Interface review of a minibinder against an actinomycete polyketide cyclase family protein

The starting design is a 68-residue minibinder that lays its second and third helices against a polyketide cyclase/dehydrase/lipid transport protein from Actinomycetes. Every structure and effect described here comes from computational prediction, and none has been measured.

Target sequence: MWTTEYTQTTDAAPEALWELLRDVNGWGAWNEGIESITVDGPVAVGATFQMKPAGEDAVSSTIVELDEKRLITDVTELGDLVIRVAHQLDPVPGGGTTVTFRIEVSGPAADNIGDEVGTAISADFPDVIAALVAAARAL

Starting design: MTEKEKREVIQFYRNIAEREFAAGGPKSLIAQIKELDEMRGLGYDDSVVKEVLIVYLALAEEARKAAQ

Predicted complex (target, then binder):
């Protein structure tokens, strides 16, 4: 298993950040890396969504964790790799939020190519978090 | 596999990648992963699979820079 994470603390309220994260259909509005995204039904654990990254073929992902106002996690299977991305919000005492995006790459090929693939997928995570924060502040 | 055989396989996949790029543009990361899975299914060593991925990523980056 290969893993890394990116963290940013902001004075944006966790409620505003969560509104954007929970609205999976709307992720393309603030995440420029997403060309299109559509949830197959209500957002819930076990729900799938179709997401086309800019310049890539579309993928199907499954929501595997949903802790209201705190966490939404999806899993995508790409051949012999399993890509797990957690989007976590931790309220800061006194106001604000710590935002963490964590990626885990597992599966039969992860020990061999997980570093290269995981690095390529997560390279823009600092920019994606910044865009999420900016969008939350504009609400 | 011998080191010579590994180099020959890696060059074979580089040549294919260069032709496909010239015909249709950079191979996406998802498409690269699918091809690497096929290579694993054919029994290539992990070291060869990894080097081919590194080749694909380098070619795609060179192409992006040249297009700018």
């Amino acid at each position: 298993m290969w893993t890394t994470e990116y963290t940013q603390t902001t004075d944006a309220a966790p409620e505003a950040l969560w509104e954007l994260l929970r609205d999976v259909n709307g992720w393309g509005a603030w995440n420029e890396g997403i060309e299109s995204i559509t949830v197959d039904g209500p957002v819930a654990v076990g729900a799938t969504f179709q997401m086309k990254p800019a310049g890539e073929d579309a993928v199907s992902s499954t929501i595997v964790e949903l802790d209201e106002k705190r966490l939404i996690t999806d899993v995508t299977e790409l051949g012999d790799l399993v890509i797990r991305v957690a989007h976590q919000l931790d309220p800061v005492p006194g106001g604000g939020t710590t935002v963490t995006f964590r990626i885990e790459v597992s599966g039969p090929a992860a020990d061999n190519i997980g570093d290269e693939v995981g690095t390529a997928i997560s390279a823009d995570f600092p920019d994606v978090i910044a865009a999420l924060v900016a969008a939350a502040r504009a609400l | 596999m011998t080191e010579k055989e590994k180099r020959e396989v890696i060059q074979f996949y580089r040549n294919i990648a260069e032709r496909e790029f010239a015909a249709g543009g950079p191979k996406s990361l998802i498409a690269q992963i699918k091809e690497l899975d096929e290579m694993r299914g054919l029994g290539y060593d992990d070291s060869v699979v990894k080097e081919v991925l590194i080749v694909y990523l380098a070619l795609a980056e060179e192409a992006r820079k040249a297009a700018q």

Binder S28 and the backbones of L29 and I30 hydrogen-bond to target E56. Along helix 2, L29 rests on target A120 and I121, I30 on E56 and V59, and I33 on L78, L81 and V117. Binder D37 hydrogen-bonds to the backbone of target D80, close to its like charge, while binder R40 forms a salt bridge with that aspartate. From helix 3, D46 meets target N112, L53 lies against I113 and E116, and K50 contacts I113 and pairs with E116. Each mutant is built on and compared with the working design, meaning the best sequence so far.

The K50T mutation makes the modelled interaction much weaker. The binder can no longer be placed reliably, so the new contacts are unknown. Threonine is probably too short to lie along target I113 and reach E116 as lysine does.

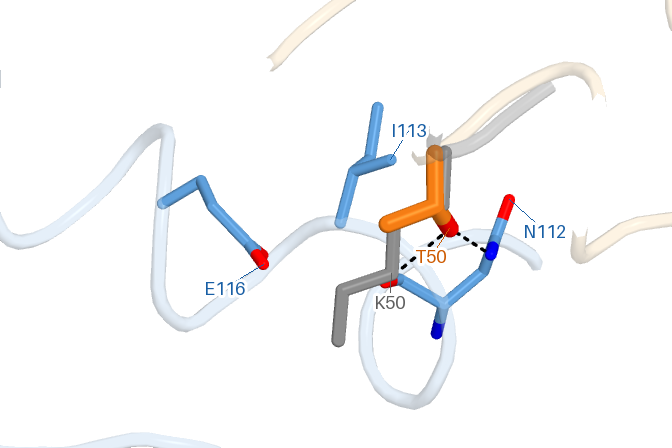
Binder K50T beside target N112, I113 and E116, with the old side chain in gray, the new one in orange and target residues in blue. Each close-up shows one of several predicted models, with close polar atoms joined by dashes; a bond that most other predictions lack is treated as absent in the text.

D37A+V49I underperforms badly in silico, and its placement is uncertain. Alanine cannot make the side-chain hydrogen bond to the target D80 backbone, while isoleucine adds bulk where valine only grazed target N112. Either change could be responsible.

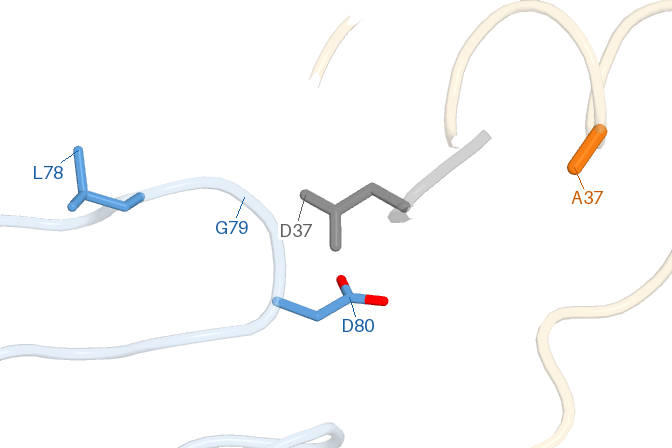
Binder D37A, laid onto the earlier design's pose, with target L78, G79 and D80.

L29V is predicted to destabilize the complex severely. Valine still touches target A120 and I121, but the backbone hydrogen bond to target E56 is gone. A shorter, beta-branched side chain may seat the beginning of helix 2 less well.

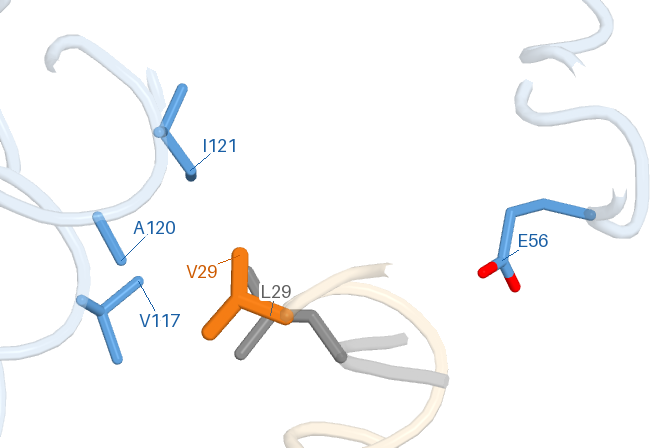
Binder L29V among target E56, V117, A120 and I121.

With L29H+L53Y, the modelled interaction gets far weaker, and no dependable arrangement emerges. Histidine brings polarity to the position facing nonpolar target A120 and I121, and tyrosine needs more room than the leucine against target I113 and E116. Both are plausible costs that this mutant cannot separate.

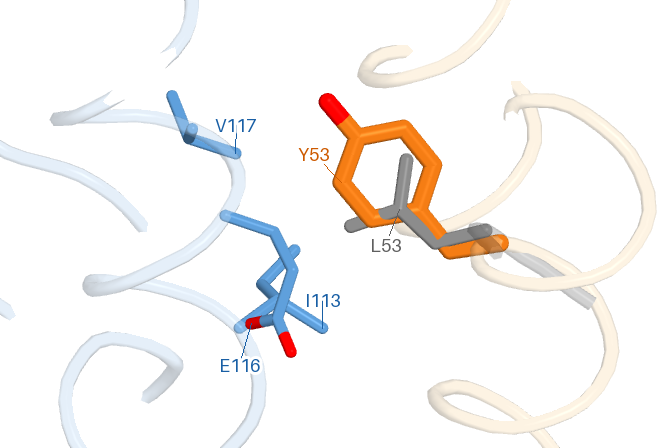
Binder L53Y with target I113, E116 and V117.

With L29F+K34L, the modelled interaction gets far stronger, and this mutant becomes the working design. F29 keeps the backbone hydrogen bond to target E56 and lies on V117 and A120, where leucine met A120 and I121. Binder K34 had no consistent partner, whereas L34 rests against target L78. Better burial of nonpolar surface likely explains the gain, though each mutation's share is unknown.

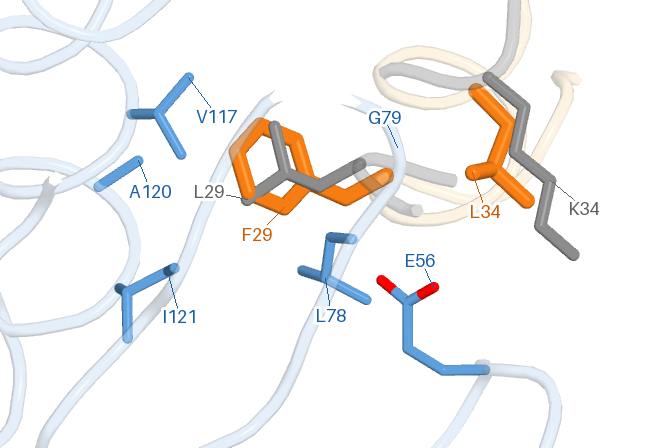
Binder L29F+K34L with target E56, L78, G79, V117, A120 and I121.

R40E+L57V falls far behind the working design in silico. E40 stays against target A109 and hydrogen-bonds to N112, but gives up the salt bridge to D80. The smaller V57 hardly reaches target E116, on which leucine rested. Binder K50 gains a salt bridge to target D115 but leaves I113, and binder S28 and I30 lose some packing. Both the charge reversal and the shortening may contribute.

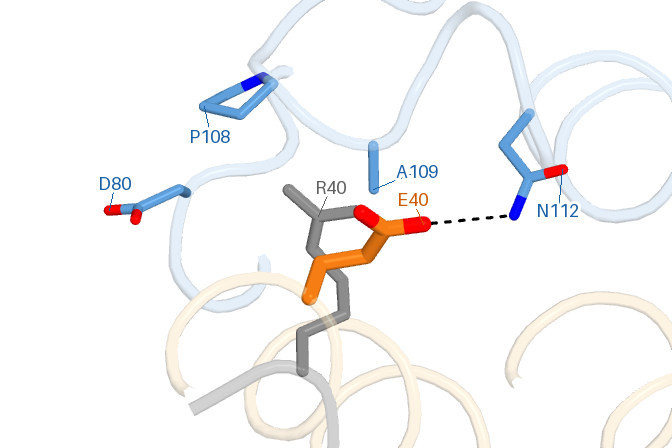
Binder R40E near target D80, P108, A109 and N112.

R40N+K50T is predicted to destabilize the complex greatly, leaving no trustworthy binding geometry. Short, neutral residues replace the long ones that paired with target D80 and E116, which presumably loosens both helices together.

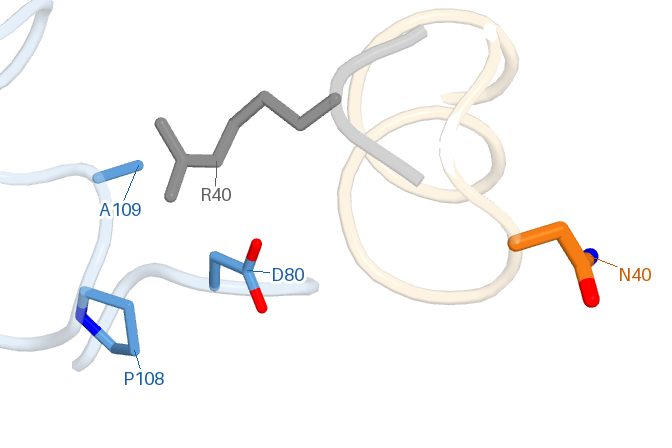
Binder R40N, overlaid on the earlier design's pose, with target D80, P108 and A109.

L57R weakens the modelled interaction sharply. Although arginine could in principle pair with target E116, it only brushes that residue and A120, and leucine's packing is lost. Binder K50 also switches its salt bridge from target E116 to D115. The added charge seems to disturb the arrangement around E116 without supplying a replacement.

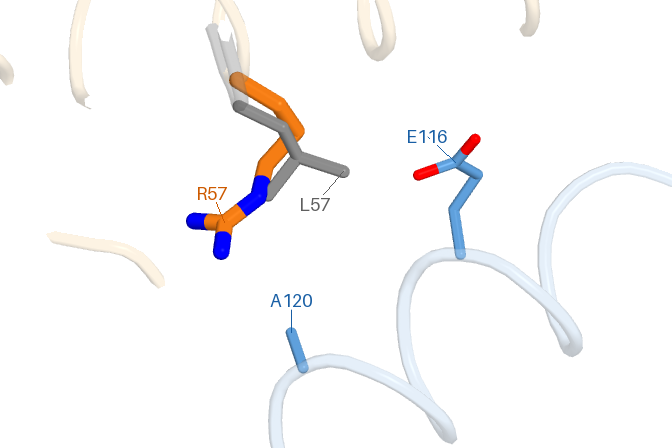
Binder L57R beside target E116 and A120.

F29H+K50D underperforms by a wide margin in silico. H29 makes only glancing contact with target E56 and A120. D50, short and carrying the same charge as target E116, finds no lasting partner. The binder shifts, with its I33 leaving target L78 for I113 and E116. Losing both nonpolar packing and a salt bridge could account for that movement.

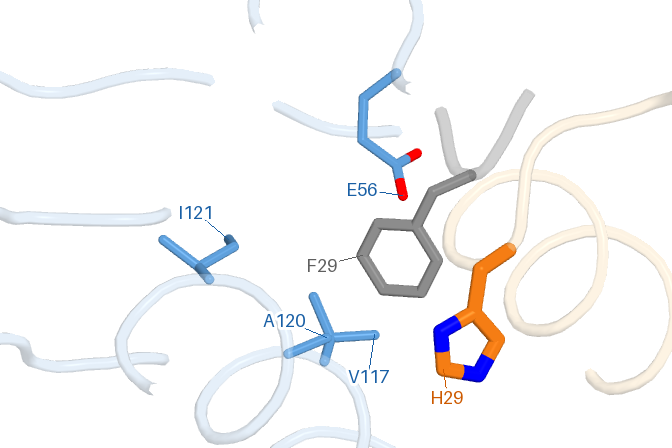
Binder F29H with target E56, V117, A120 and I121.

K50R leaves the modelled interaction essentially unchanged, so the working design keeps lysine. Arginine retains the salt bridge to target E116, adds one to D115 and hydrogen-bonds to the N112 backbone, but no longer lies along I113. The polar gains may simply offset the lost packing.

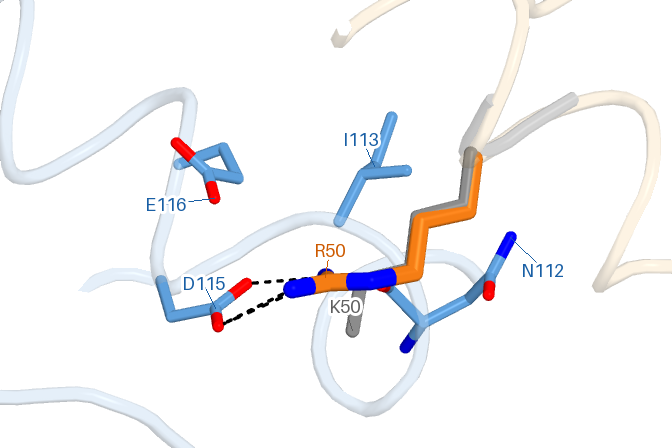
Binder K50R among target N112, I113, D115 and E116.

For D46Q+K50N, the prediction is a much less stable complex, with the binder's position unresolved. Asparagine probably falls short of target E116, as suggested for threonine. Glutamine could also disturb the contact with target N112, but its effect is not isolated.

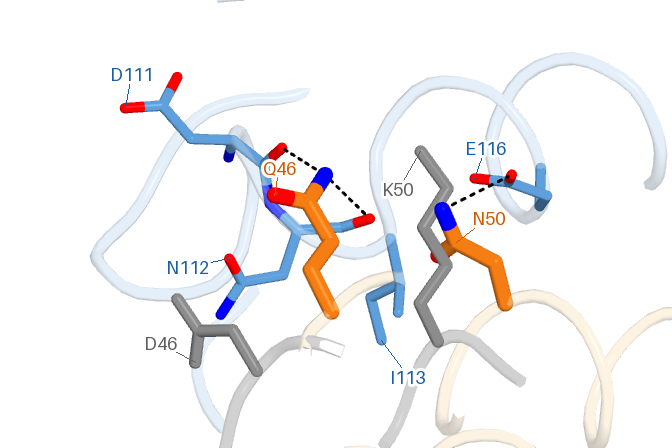
Binder D46Q+K50N with target D111, N112, I113 and E116.

D37S is predicted to stabilize the complex and is carried forward. Serine preserves the hydrogen bond to the target D80 backbone and fits against G79 and D80, while binder R40 gains contact with target P108. The likely benefit is that a small, neutral hydroxyl satisfies the loop without holding a negative charge beside the target's aspartate.

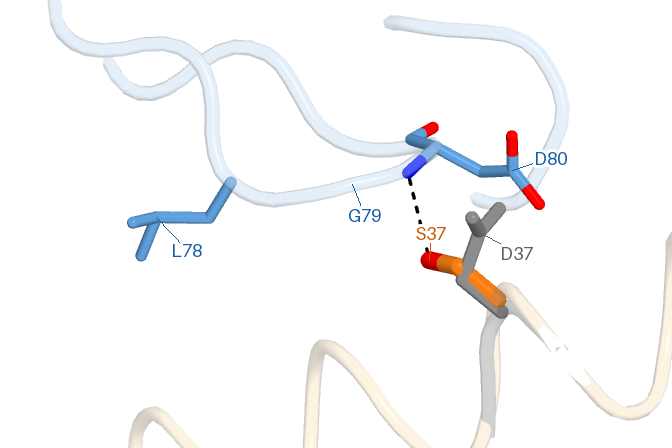
Binder D37S next to target L78, G79 and D80.

G25R+V55I outperforms the working design in silico and replaces it. Neither position touches the target consistently, before or after. Elsewhere, binder F29 gains target I121, binder I30 trades target V59 for L78, and binder S28 and S37 lose some packing. These contacts do not clearly explain the improvement, which may be an indirect effect on the binder's shape.

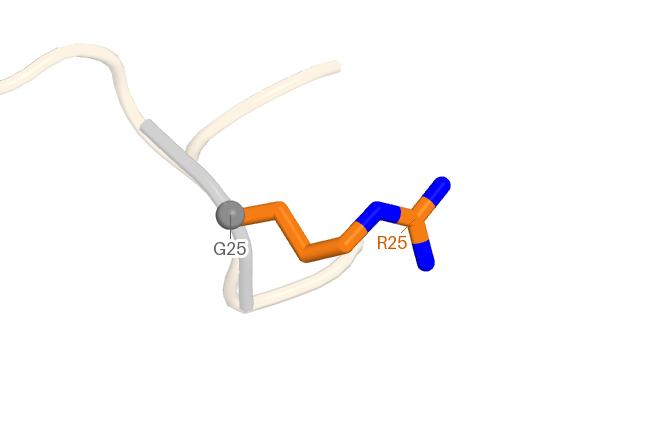
Binder G25R, with no target residue near enough to be drawn.

The L36Y mutation makes the modelled interaction far weaker, and the complex cannot be modelled with confidence. Leucine only skimmed target I113, but light contact need not mean spare room. The larger ring may crowd the interface or upset the binder's own packing.

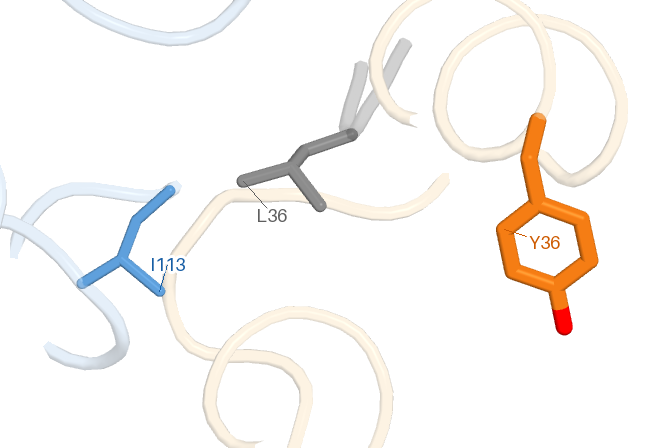
Binder L36Y, placed on the earlier design's pose, beside target I113.

I30V+S37A is predicted to destabilize the complex substantially. V30 keeps target L78 but exchanges E56 for D57, losing its backbone hydrogen bond. A37 sits against target G79 and D80 without serine's hydrogen bond. Binder S28 also loses its bond to target E56, and binder L34 and R40 lose packing against target L78 and D80, respectively. Helix 2 appears to loosen along its length, though neither mutation can be blamed alone.

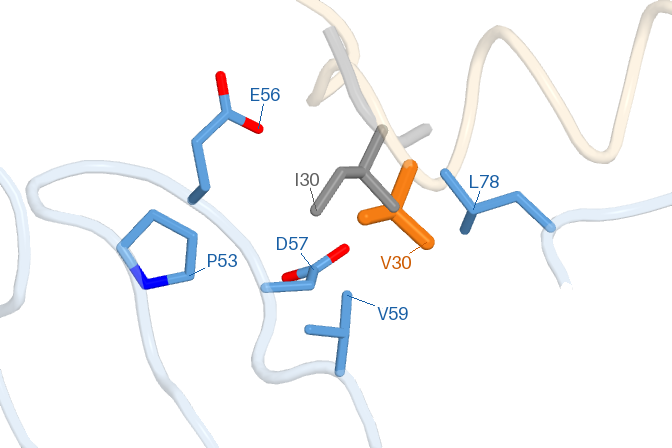
Binder I30V with target P53, E56, D57, V59 and L78.

K50Y performs about as well as the working design in silico and is not kept. Lysine here contacts target N112 and I113 and pairs with E116. Tyrosine instead lies against N112 and E116 and hydrogen-bonds to the latter, which binder I54 now also touches. This suggests that reach and a polar tip matter more at this position than positive charge.

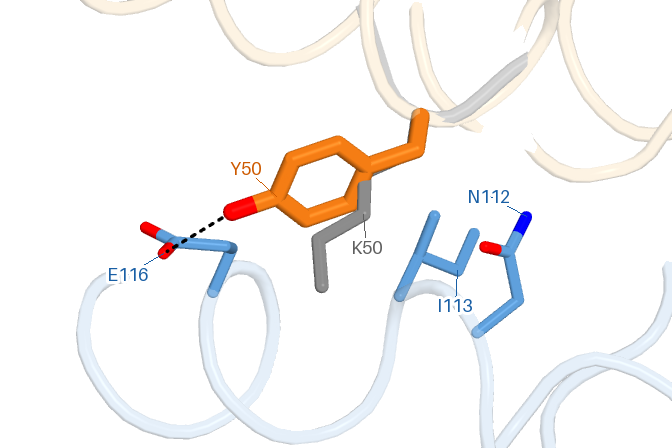
Binder K50Y beside target N112, I113 and E116.

The best design overall carries G25R+L29F+K34L+D37S+V55I. It far outperforms the starting design in silico, and its interface is predicted with confidence.

Final design: MTEKEKREVIQFYRNIAEREFAAGRPKSFIAQILELSEMRGLGYDDSVVKEVLIIYLALAEEARKAAQ

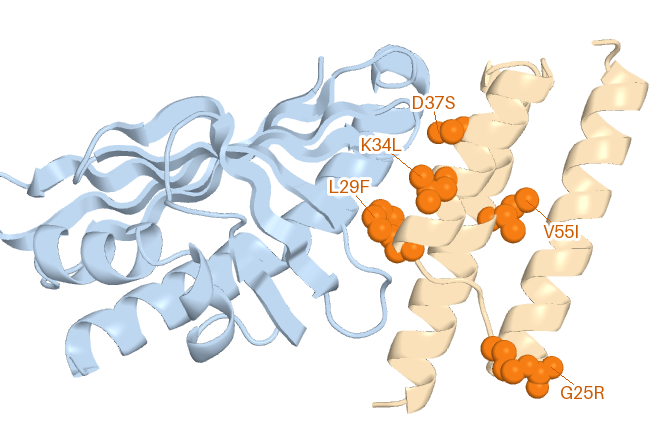
The whole final complex, with the target in pale blue, the binder in pale orange and side chains that differ from the start as orange spheres.

The predictions favor a binder whose helix 2 covers target L78, V117, A120 and I121 with sizeable nonpolar side chains, here F29, I30, I33 and L34. Binder S28 and the backbone at positions 29 and 30 should keep their hydrogen bonds to target E56. Facing target D80, the preferred arrangement is a small, neutral hydrogen-bonding residue at binder position 37 and arginine at 40. On helix 3, position 50 needs a long side chain able to bond to target E116, with lysine, arginine and tyrosine all serving. Binder D46 holds target N112, and binder L53 and L57 pack around E116. Binder R25 and I55 help as a pair without steady target contact.

The predictions disfavor valine at binder position 29, tyrosine at 36, threonine at 50 and arginine at 57, each tested alone. Histidine at 29, alanine at 37, loss of arginine at 40 and other short residues at 50 also look best avoided, although that evidence comes only from paired mutations.